Engineer: How does a small protein grip a surface where a few greasy side chains sit among charged ones that are already well served by water? The target is the phosphate regulon transcriptional regulatory protein PhoB from Bacteroidota, possibly just one domain of it.

Its sequence is: MFISKIHSIERRLNNDKDLNNLIEIKNITINPEKFEVLNDGNPLVLPRKEFEILYELAKHPGKVYTRDELLDKVWGNDIYVGERTIDVHIRKLREKLGNDLIQTIKGIGYKINA

The starting minibinder, 83 residues long, is: SRYRRELRERMEFLYFAILLLRDEGIEDPEERRRAILSDRFLREAARGFPFYVEEFERGNLTPEEREELRRWRREYREVFGGQ

Structure prediction before any mutation:
């Protein structure tokens, strides 16, 4: 039973939307209950994995996440995910959110600028 | 459809990886090709790209899809269509 998608959503269907889980960083508002991102107030639809990476970074602004940490938290230990997977997803996020939100820490990983 | 989405995701993955390598300063097409082929998943995407394009084009392309495919094909050719 790996309905991984819906089980994370099942927690949200606990009828408790609007919990205090909103994250606001610069011009971005992230609602993990709705899998929703507002960019300057405008809805932005992100593919699931892009959202999950963004949310993980946003939970701890300033923390440097290694590529392995992000892979583990977003994909788990899935052997079908390559080394460049995180880098590609960050590139896609930057195309949608601009280059000022996520900082590359060369040789180590990524962090969100608070 | 799921099949079309899967095709699109594989083409897009390769496209963004090519852009990423350029962002990292790897401008020589031969060097970019080697970097792509050294990663198992990028290698698979690169080898499958012609097939993904052909399958994707069997359907009706929206104007946006047509433009995306043009861009993806151009970047692919720059890396794999040379020489």
């Amino acid at each position: 039973m790996f309905i991984s998608k819906i089980h994370s959503i099942e927690r949200r269907l606990n009828n408790d939307k609007d919990l205090n889980n909103l994250i606001e960083i610069k011009n971005i508002t992230i609602n993990p209950e709705k899998f929703e991102v507002l960019n300057d107030g405008n809805p932005l639809v992100l593919p699931r994995k892009e959202f999950e990476i963004l949310y993980e970074l946003a939970k701890h602004p300033g923390k440097v996440y290694t590529r392995d940490e992000l892979l583990d938290k977003v994909w788990g230990n899935d052997i079908y995910v390559g080394e460049r997977t995180i880098d590609v997803h960050i590139r896609k996020l930057r195309e949608k959110l601009g280059n000022d939100l996520i900082q590359t820490i060369k040789g180590i990983g990524y962090k969100i600028n608070a | 459809s799921r099949y079309r989405r899967e095709l699109r995701e594989r083409m897009e993955f390769l496209y963004f990886a090519i852009l990423l390598l350029r962002d990292e300063g790897i401008e020589d097409p031969e060097e970019r090709r080697r970097a792509i082929l050294s990663d198992r998943f990028l290698r698979e995407a690169a080898r499958g790209f012609p097939f993904y394009v052909e399958e994707f084009e069997r359907g009706n392309l929206t104007p946006e899809e047509r433009e995306e495919l043009r861009r993806w094909r151009r970047e692919y050719r720059e890396v794999f269509g040379g020489q």

Analyst: Generally, by covering the greasy groups while giving the charges suitable partners. Every structure and binding effect here is computed rather than measured. Each step is compared with the parent, the best design so far. At first that is the starting design, which has no reliable placement on the target.

Engineer: Is binding predicted to be tighter or looser after Glu12 to Arg, in the binder's first helix?

Analyst: Looser. The edit reverses a charge, but neither version docks convincingly, so no particular contact explains the loss. Glu12 stays.

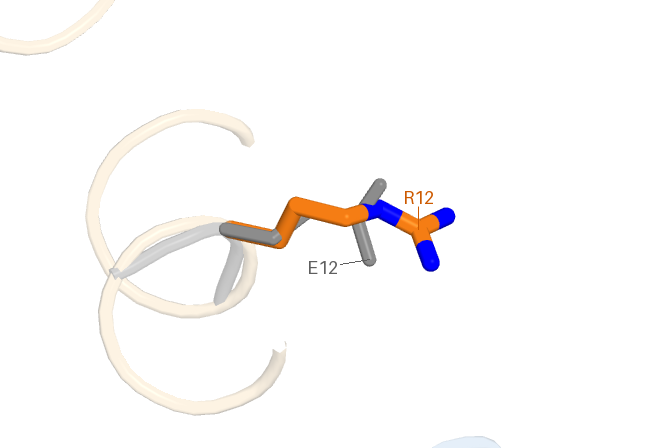
Glu12 to Arg, with the old side chain gray and the new one orange; target residues, blue in close-ups, are too distant to appear here. Only one of the repeated predictions is pictured each time, with dashes for its possible hydrogen bonds; a bond that most other predictions lack is treated as absent in the text.

Engineer: Relative to the parent, would Phe16 to Asn, in the same helix, be expected to raise or lower binding?

Analyst: Lower it, most likely. An aromatic ring gives way to a small polar amide, and the placement remains too uncertain to say why that hurts.

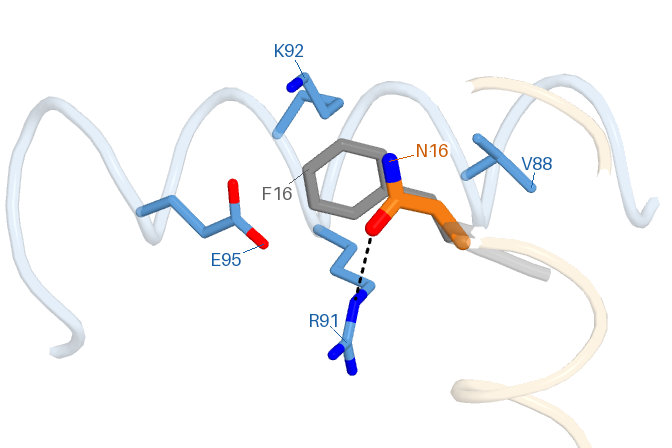
Phe16 to Asn, with target Val88, Arg91, Lys92 and Glu95.

Engineer: Does Leu21 to Trp, further along that helix, make this a better binder?

Analyst: No, a worse one by prediction. The bulky indole may be hard to accommodate, though without a trustworthy complex for either version that is a guess.

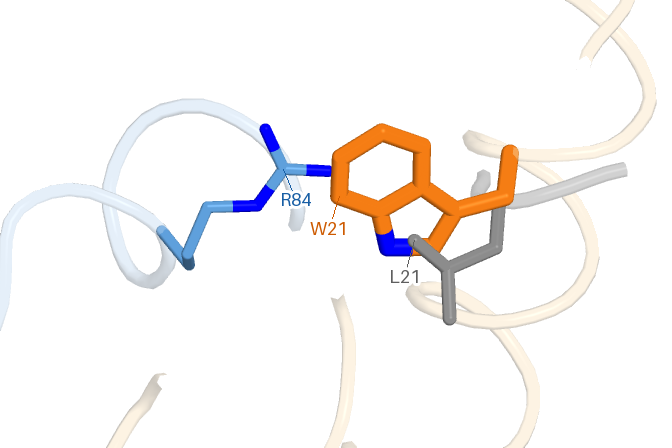
Leu21 to Trp, with target Arg84.

Engineer: What is the impact on binding strength of Asp39 to Asn, in a binder loop?

Analyst: Predicted strength is about the same. Asn keeps the shape and removes the charge, and neither version finds a definite position on the target. The edit is not kept.

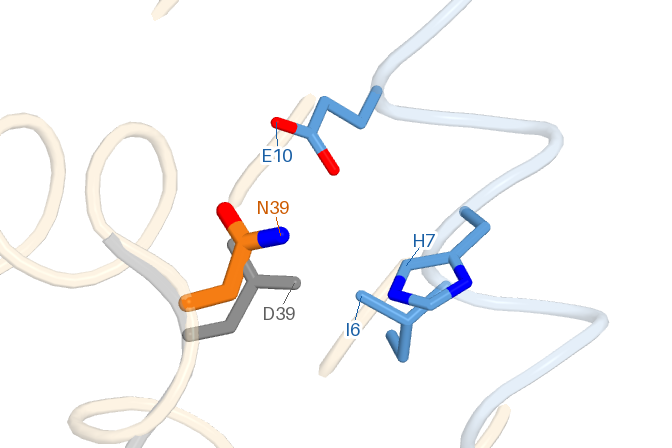
Asp39 to Asn, with target Ile6, His7 and Glu10.

Engineer: Does Leu42 to Glu, in the binder's third helix, weaken or strengthen the association?

Analyst: It weakens the modelled association. The position may prefer hydrocarbon to a carboxylate, but there are no dependable contacts to check that against. The starting design remains the parent.

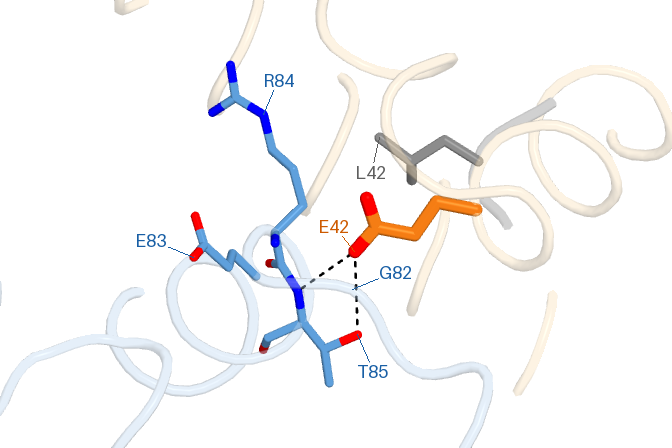
Leu42 to Glu, with target Gly82, Glu83, Arg84 and Thr85.

Engineer: Can a variant with Phe16 to His, in the first helix, out-bind the parent?

Analyst: Yes, it is predicted to. The binder now takes a well-defined position, with His16 resting against target Lys92 and hydrogen bonding to target Glu95. Imidazole offers both a flat face and polar nitrogens, which plausibly suits these charged neighbours better than Phe does. Polarity alone seems insufficient, given Asn. The His16 design becomes the parent.

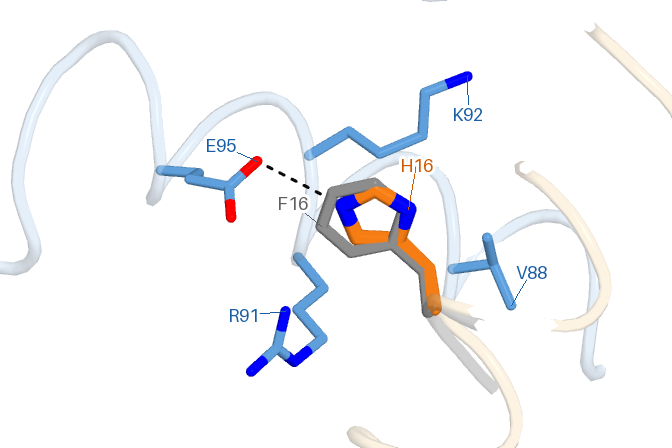
Phe16 to His, with target Val88, Arg91, Lys92 and Glu95.

Engineer: Tighter or looser after Phe41 to Leu, in the third helix?

Analyst: Far looser, the prediction says. In the parent, Phe41 lies against Tyr80, Val81 and Gly82 of a target loop. With Leu, the binder no longer docks reliably, so being hydrophobic is apparently not enough here.

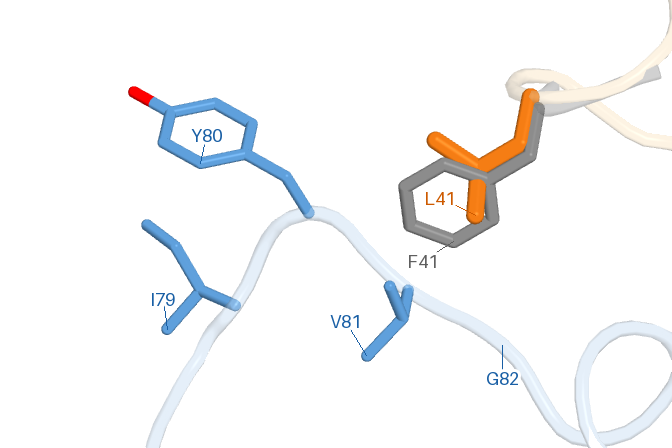
Phe41 to Leu, with target Ile79, Tyr80, Val81 and Gly82.

Engineer: Would Phe13 to Gln, in the first helix, be expected to raise or lower binding?

Analyst: Lower it, and by a lot. Phe13 covers Thr85 and Val88 on the target helix, while the Gln variant has no settled placement. A flexible amide is probably a poor substitute for a ring over those methyl groups.

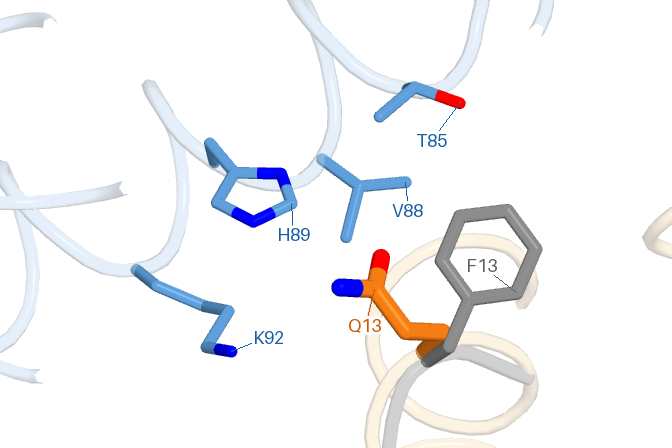
Phe13 to Gln, with target Thr85, Val88, His89 and Lys92.

Engineer: Does Asp23 to Met, also in the first helix, give a better binder?

Analyst: No, a worse one as modelled. Asp23 forms a salt bridge with target Arg91. Neutral Met cannot replace that pairing, which may be why the docking becomes uncertain.

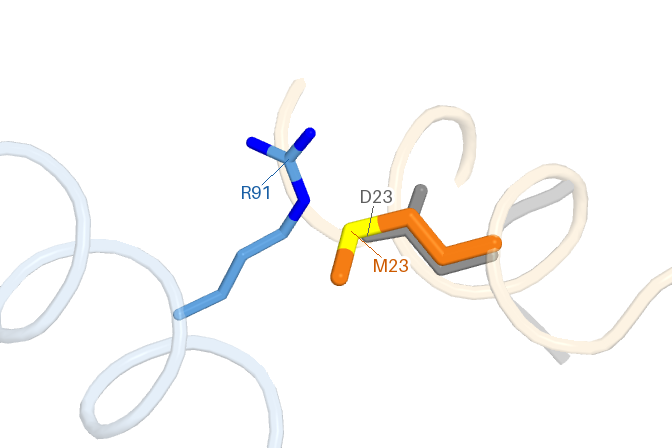
Asp23 to Met, with target Arg91.

Engineer: How does Asp23 to Gln affect binding strength?

Analyst: Computed strength decreases sharply, and the placement is again unreliable. Gln can hydrogen bond but offers target Arg91 no opposite charge. Both replacements point to the charge mattering, though the contacts don't explain why Gln costs more. Asp23 stays.

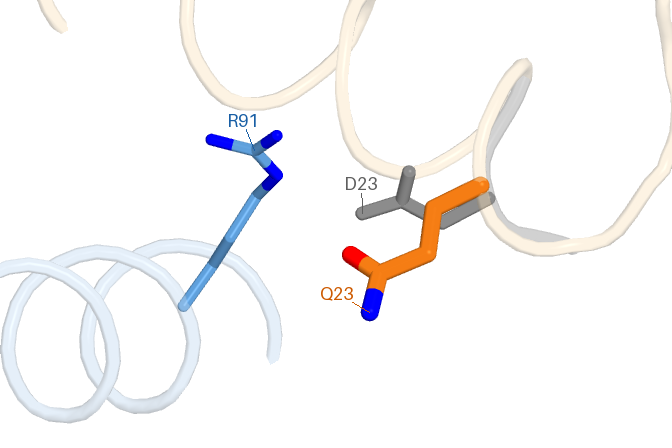
Asp23 to Gln, with target Arg91.

Engineer: Does Phe41 to Glu, in the third helix, weaken or strengthen the association?

Analyst: It greatly weakens the predicted association. The ring's contact with target Tyr80, Val81 and Gly82 goes, and no clear arrangement replaces it. A carboxylate would probably shed water against that uncharged stretch with little in return.

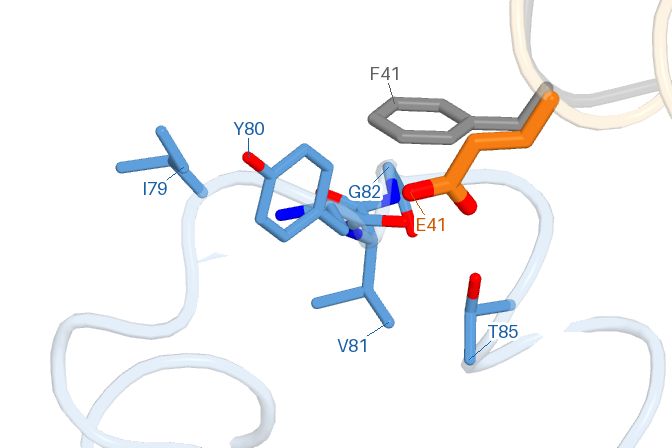
Phe41 to Glu, with target Ile79, Tyr80, Val81, Gly82 and Thr85.

Engineer: Can the loop variant Asp39 to Glu out-bind the parent?

Analyst: No, it is expected to fall short. Asp39 only grazes target Arg84, yet with Glu the binder's position becomes doubtful. Since the charge is unchanged, the extra length may be the trouble.

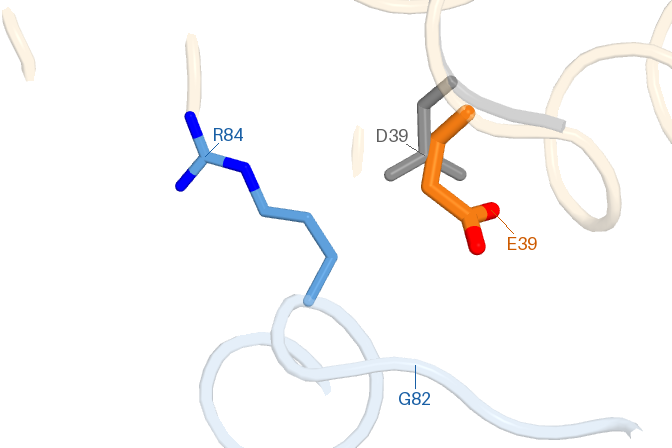
Asp39 to Glu, with target Gly82 and Arg84.

Engineer: Tighter or looser after Ala17 to Ser, in the first helix?

Analyst: Looser, as computed. Ala17 makes glancing contact with target Val88, and the Ser variant lacks a convincing fit. A hydroxyl may be unwelcome beside that nonpolar side chain, and Ser also favors helices less than Ala.

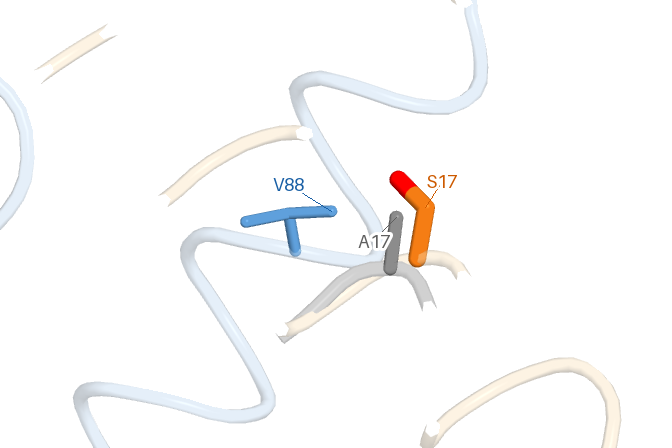
Ala17 to Ser, with target Val88.

Engineer: Would Glu24 to Lys, in that same helix, be expected to raise or lower binding?

Analyst: Lower it, most likely by a wide margin. Glu24 forms a salt bridge with target Arg84, although it also sits near the like charge of target Asp87. Lys might seem to suit Asp87, but the variant cannot be placed with confidence, suggesting that the Arg84 pairing matters more.

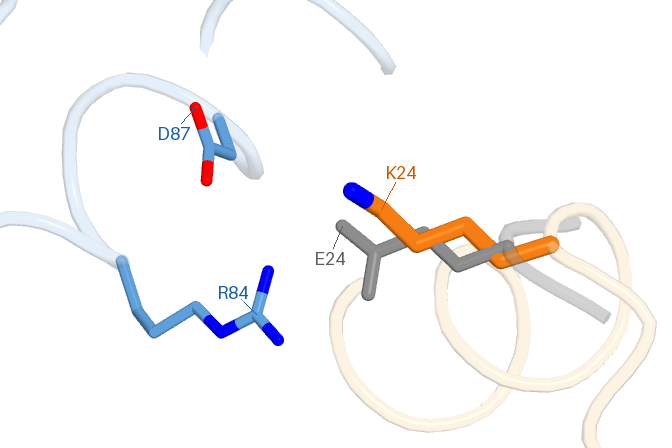
Glu24 to Lys, with target Arg84 and Asp87.

Engineer: Does Asp39 to Ser, in the loop, make a better binder?

Analyst: No, a far worse one by prediction, with no dependable docking. Asp39's light touch on target Arg84 hardly explains so large a loss. With Glu also worse, and Asn making little difference in the earlier, poorly placed design, Asp's shape may be important.

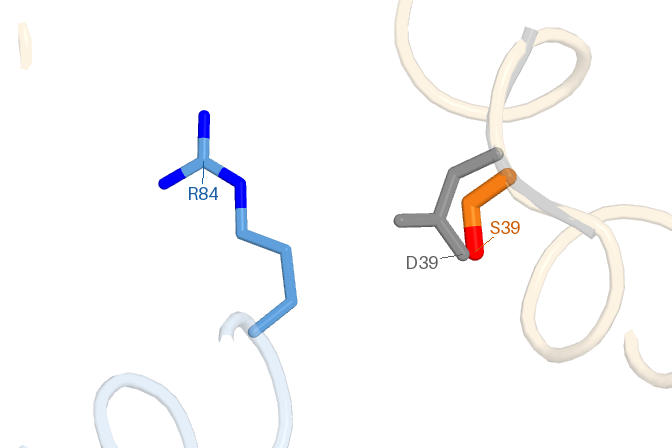
Asp39 to Ser, with target Arg84.

Engineer: What does His16 to Asp, in the first helix, do to binding strength?

Analyst: Modelled strength is essentially unaffected. Asp16 loses the hydrogen bond to target Glu95, but lies against target Val88 and Lys92 and forms a salt bridge with the lysine. Binder Leu20 also gains contact with target Arg91. The gains and loss seem to cancel, and the parent keeps His16.

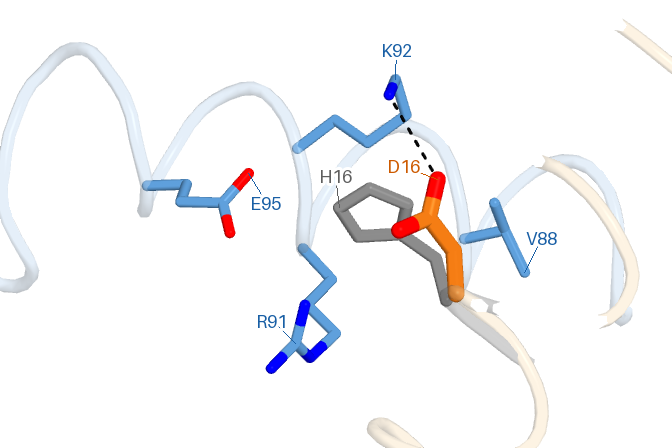
His16 to Asp, with target Val88, Arg91, Lys92 and Glu95.

Engineer: Does Phe41 to Ala, in the third helix, weaken or strengthen the association?

Analyst: It strengthens the predicted association. Ala41 touches only target Val81, giving up Tyr80 and Gly82. Elsewhere, though, binder Phe13 now reaches target His89, and binder Leu20 meets target Val88 and Arg91. A small side chain may let the first helix settle more snugly, whereas Leu and Glu perhaps lose the ring's contacts without freeing enough room. Ala41 joins His16 in the parent.

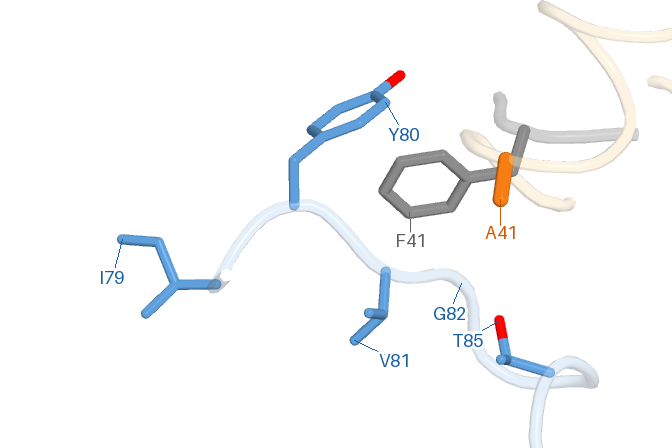
Phe41 to Ala, with target Ile79, Tyr80, Val81, Gly82 and Thr85.

Engineer: Can a variant with Leu42 to Ile, next door in that helix, out-bind the parent?

Analyst: Yes, it is computed to. Both side chains lean against target Arg84, so the contacts don't explain the gain. Branching closer to the backbone may fit better while keeping the hydrocarbon character that Glu lacks. Ile42 is kept.

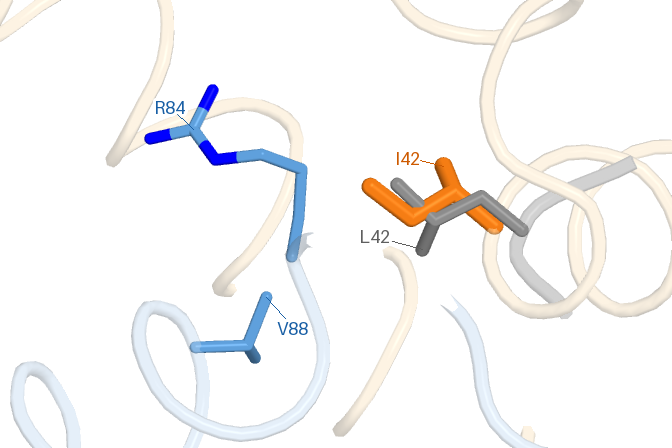
Leu42 to Ile, with target Arg84 and Val88.

Engineer: Which design comes out best overall?

Analyst: The one carrying Phe16 to His, Phe41 to Ala and Leu42 to Ile. Its predicted binding is far better than the starting design's, and its interface is modelled with confidence.

Its sequence is: SRYRRELRERMEFLYHAILLLRDEGIEDPEERRRAILSDRAIREAARGFPFYVEEFERGNLTPEEREELRRWRREYREVFGGQ

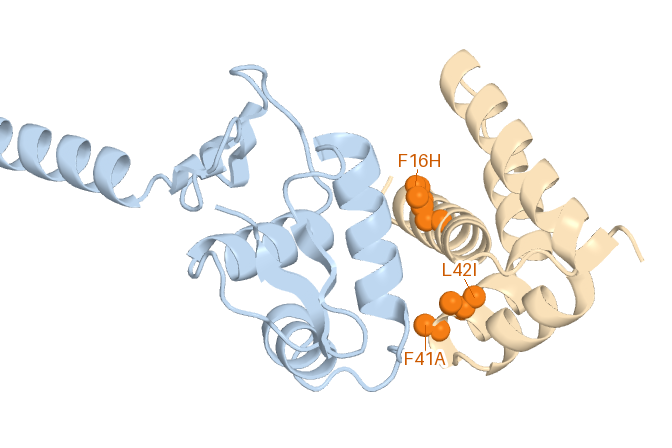
The whole final complex, with the target pale blue, the binder pale orange and the side chains that differ from the start as orange spheres.

Engineer: So what does this target want from a binder?

Analyst: On the target helix, the predictions favor a nonpolar centre bordered by acids. Binder Phe13 covers target Thr85, Val88 and His89, binder Leu20 lies against target Asp87 and Val88, and binder Leu19 rests on target Arg91. Around them, binder Glu12, Asp23 and Glu24 pair with target Lys92, Arg91 and Arg84, respectively. Binder position 16 favors a side chain that engages the nearby target charges, either His bonding to Glu95 or, about equally where compared, Asp pairing with Lys92.

Around the target loop, they favor particular shapes. Binder Asp39 now nestles against target Gly82 and Arg84 and hydrogen bonds to the backbone of Glu83 and Arg84, while binder Arg40 bonds to the target backbone at Ile79 and Val81. Binder position 41 does best with a small Ala against target Val81, and position 42 with a branched, nonpolar Ile against target Arg84. The roles of binder Leu19, Leu20 and Arg40 rest on modelled contacts alone, since no edit tests them.

In the binder, the predictions argue against reversing the charge at 12 or 24, neutralizing 23, putting polar groups at 13 or 17, placing Trp at 21, lengthening or shortening Asp39, and using Leu at 41 or an acid at 41 or 42.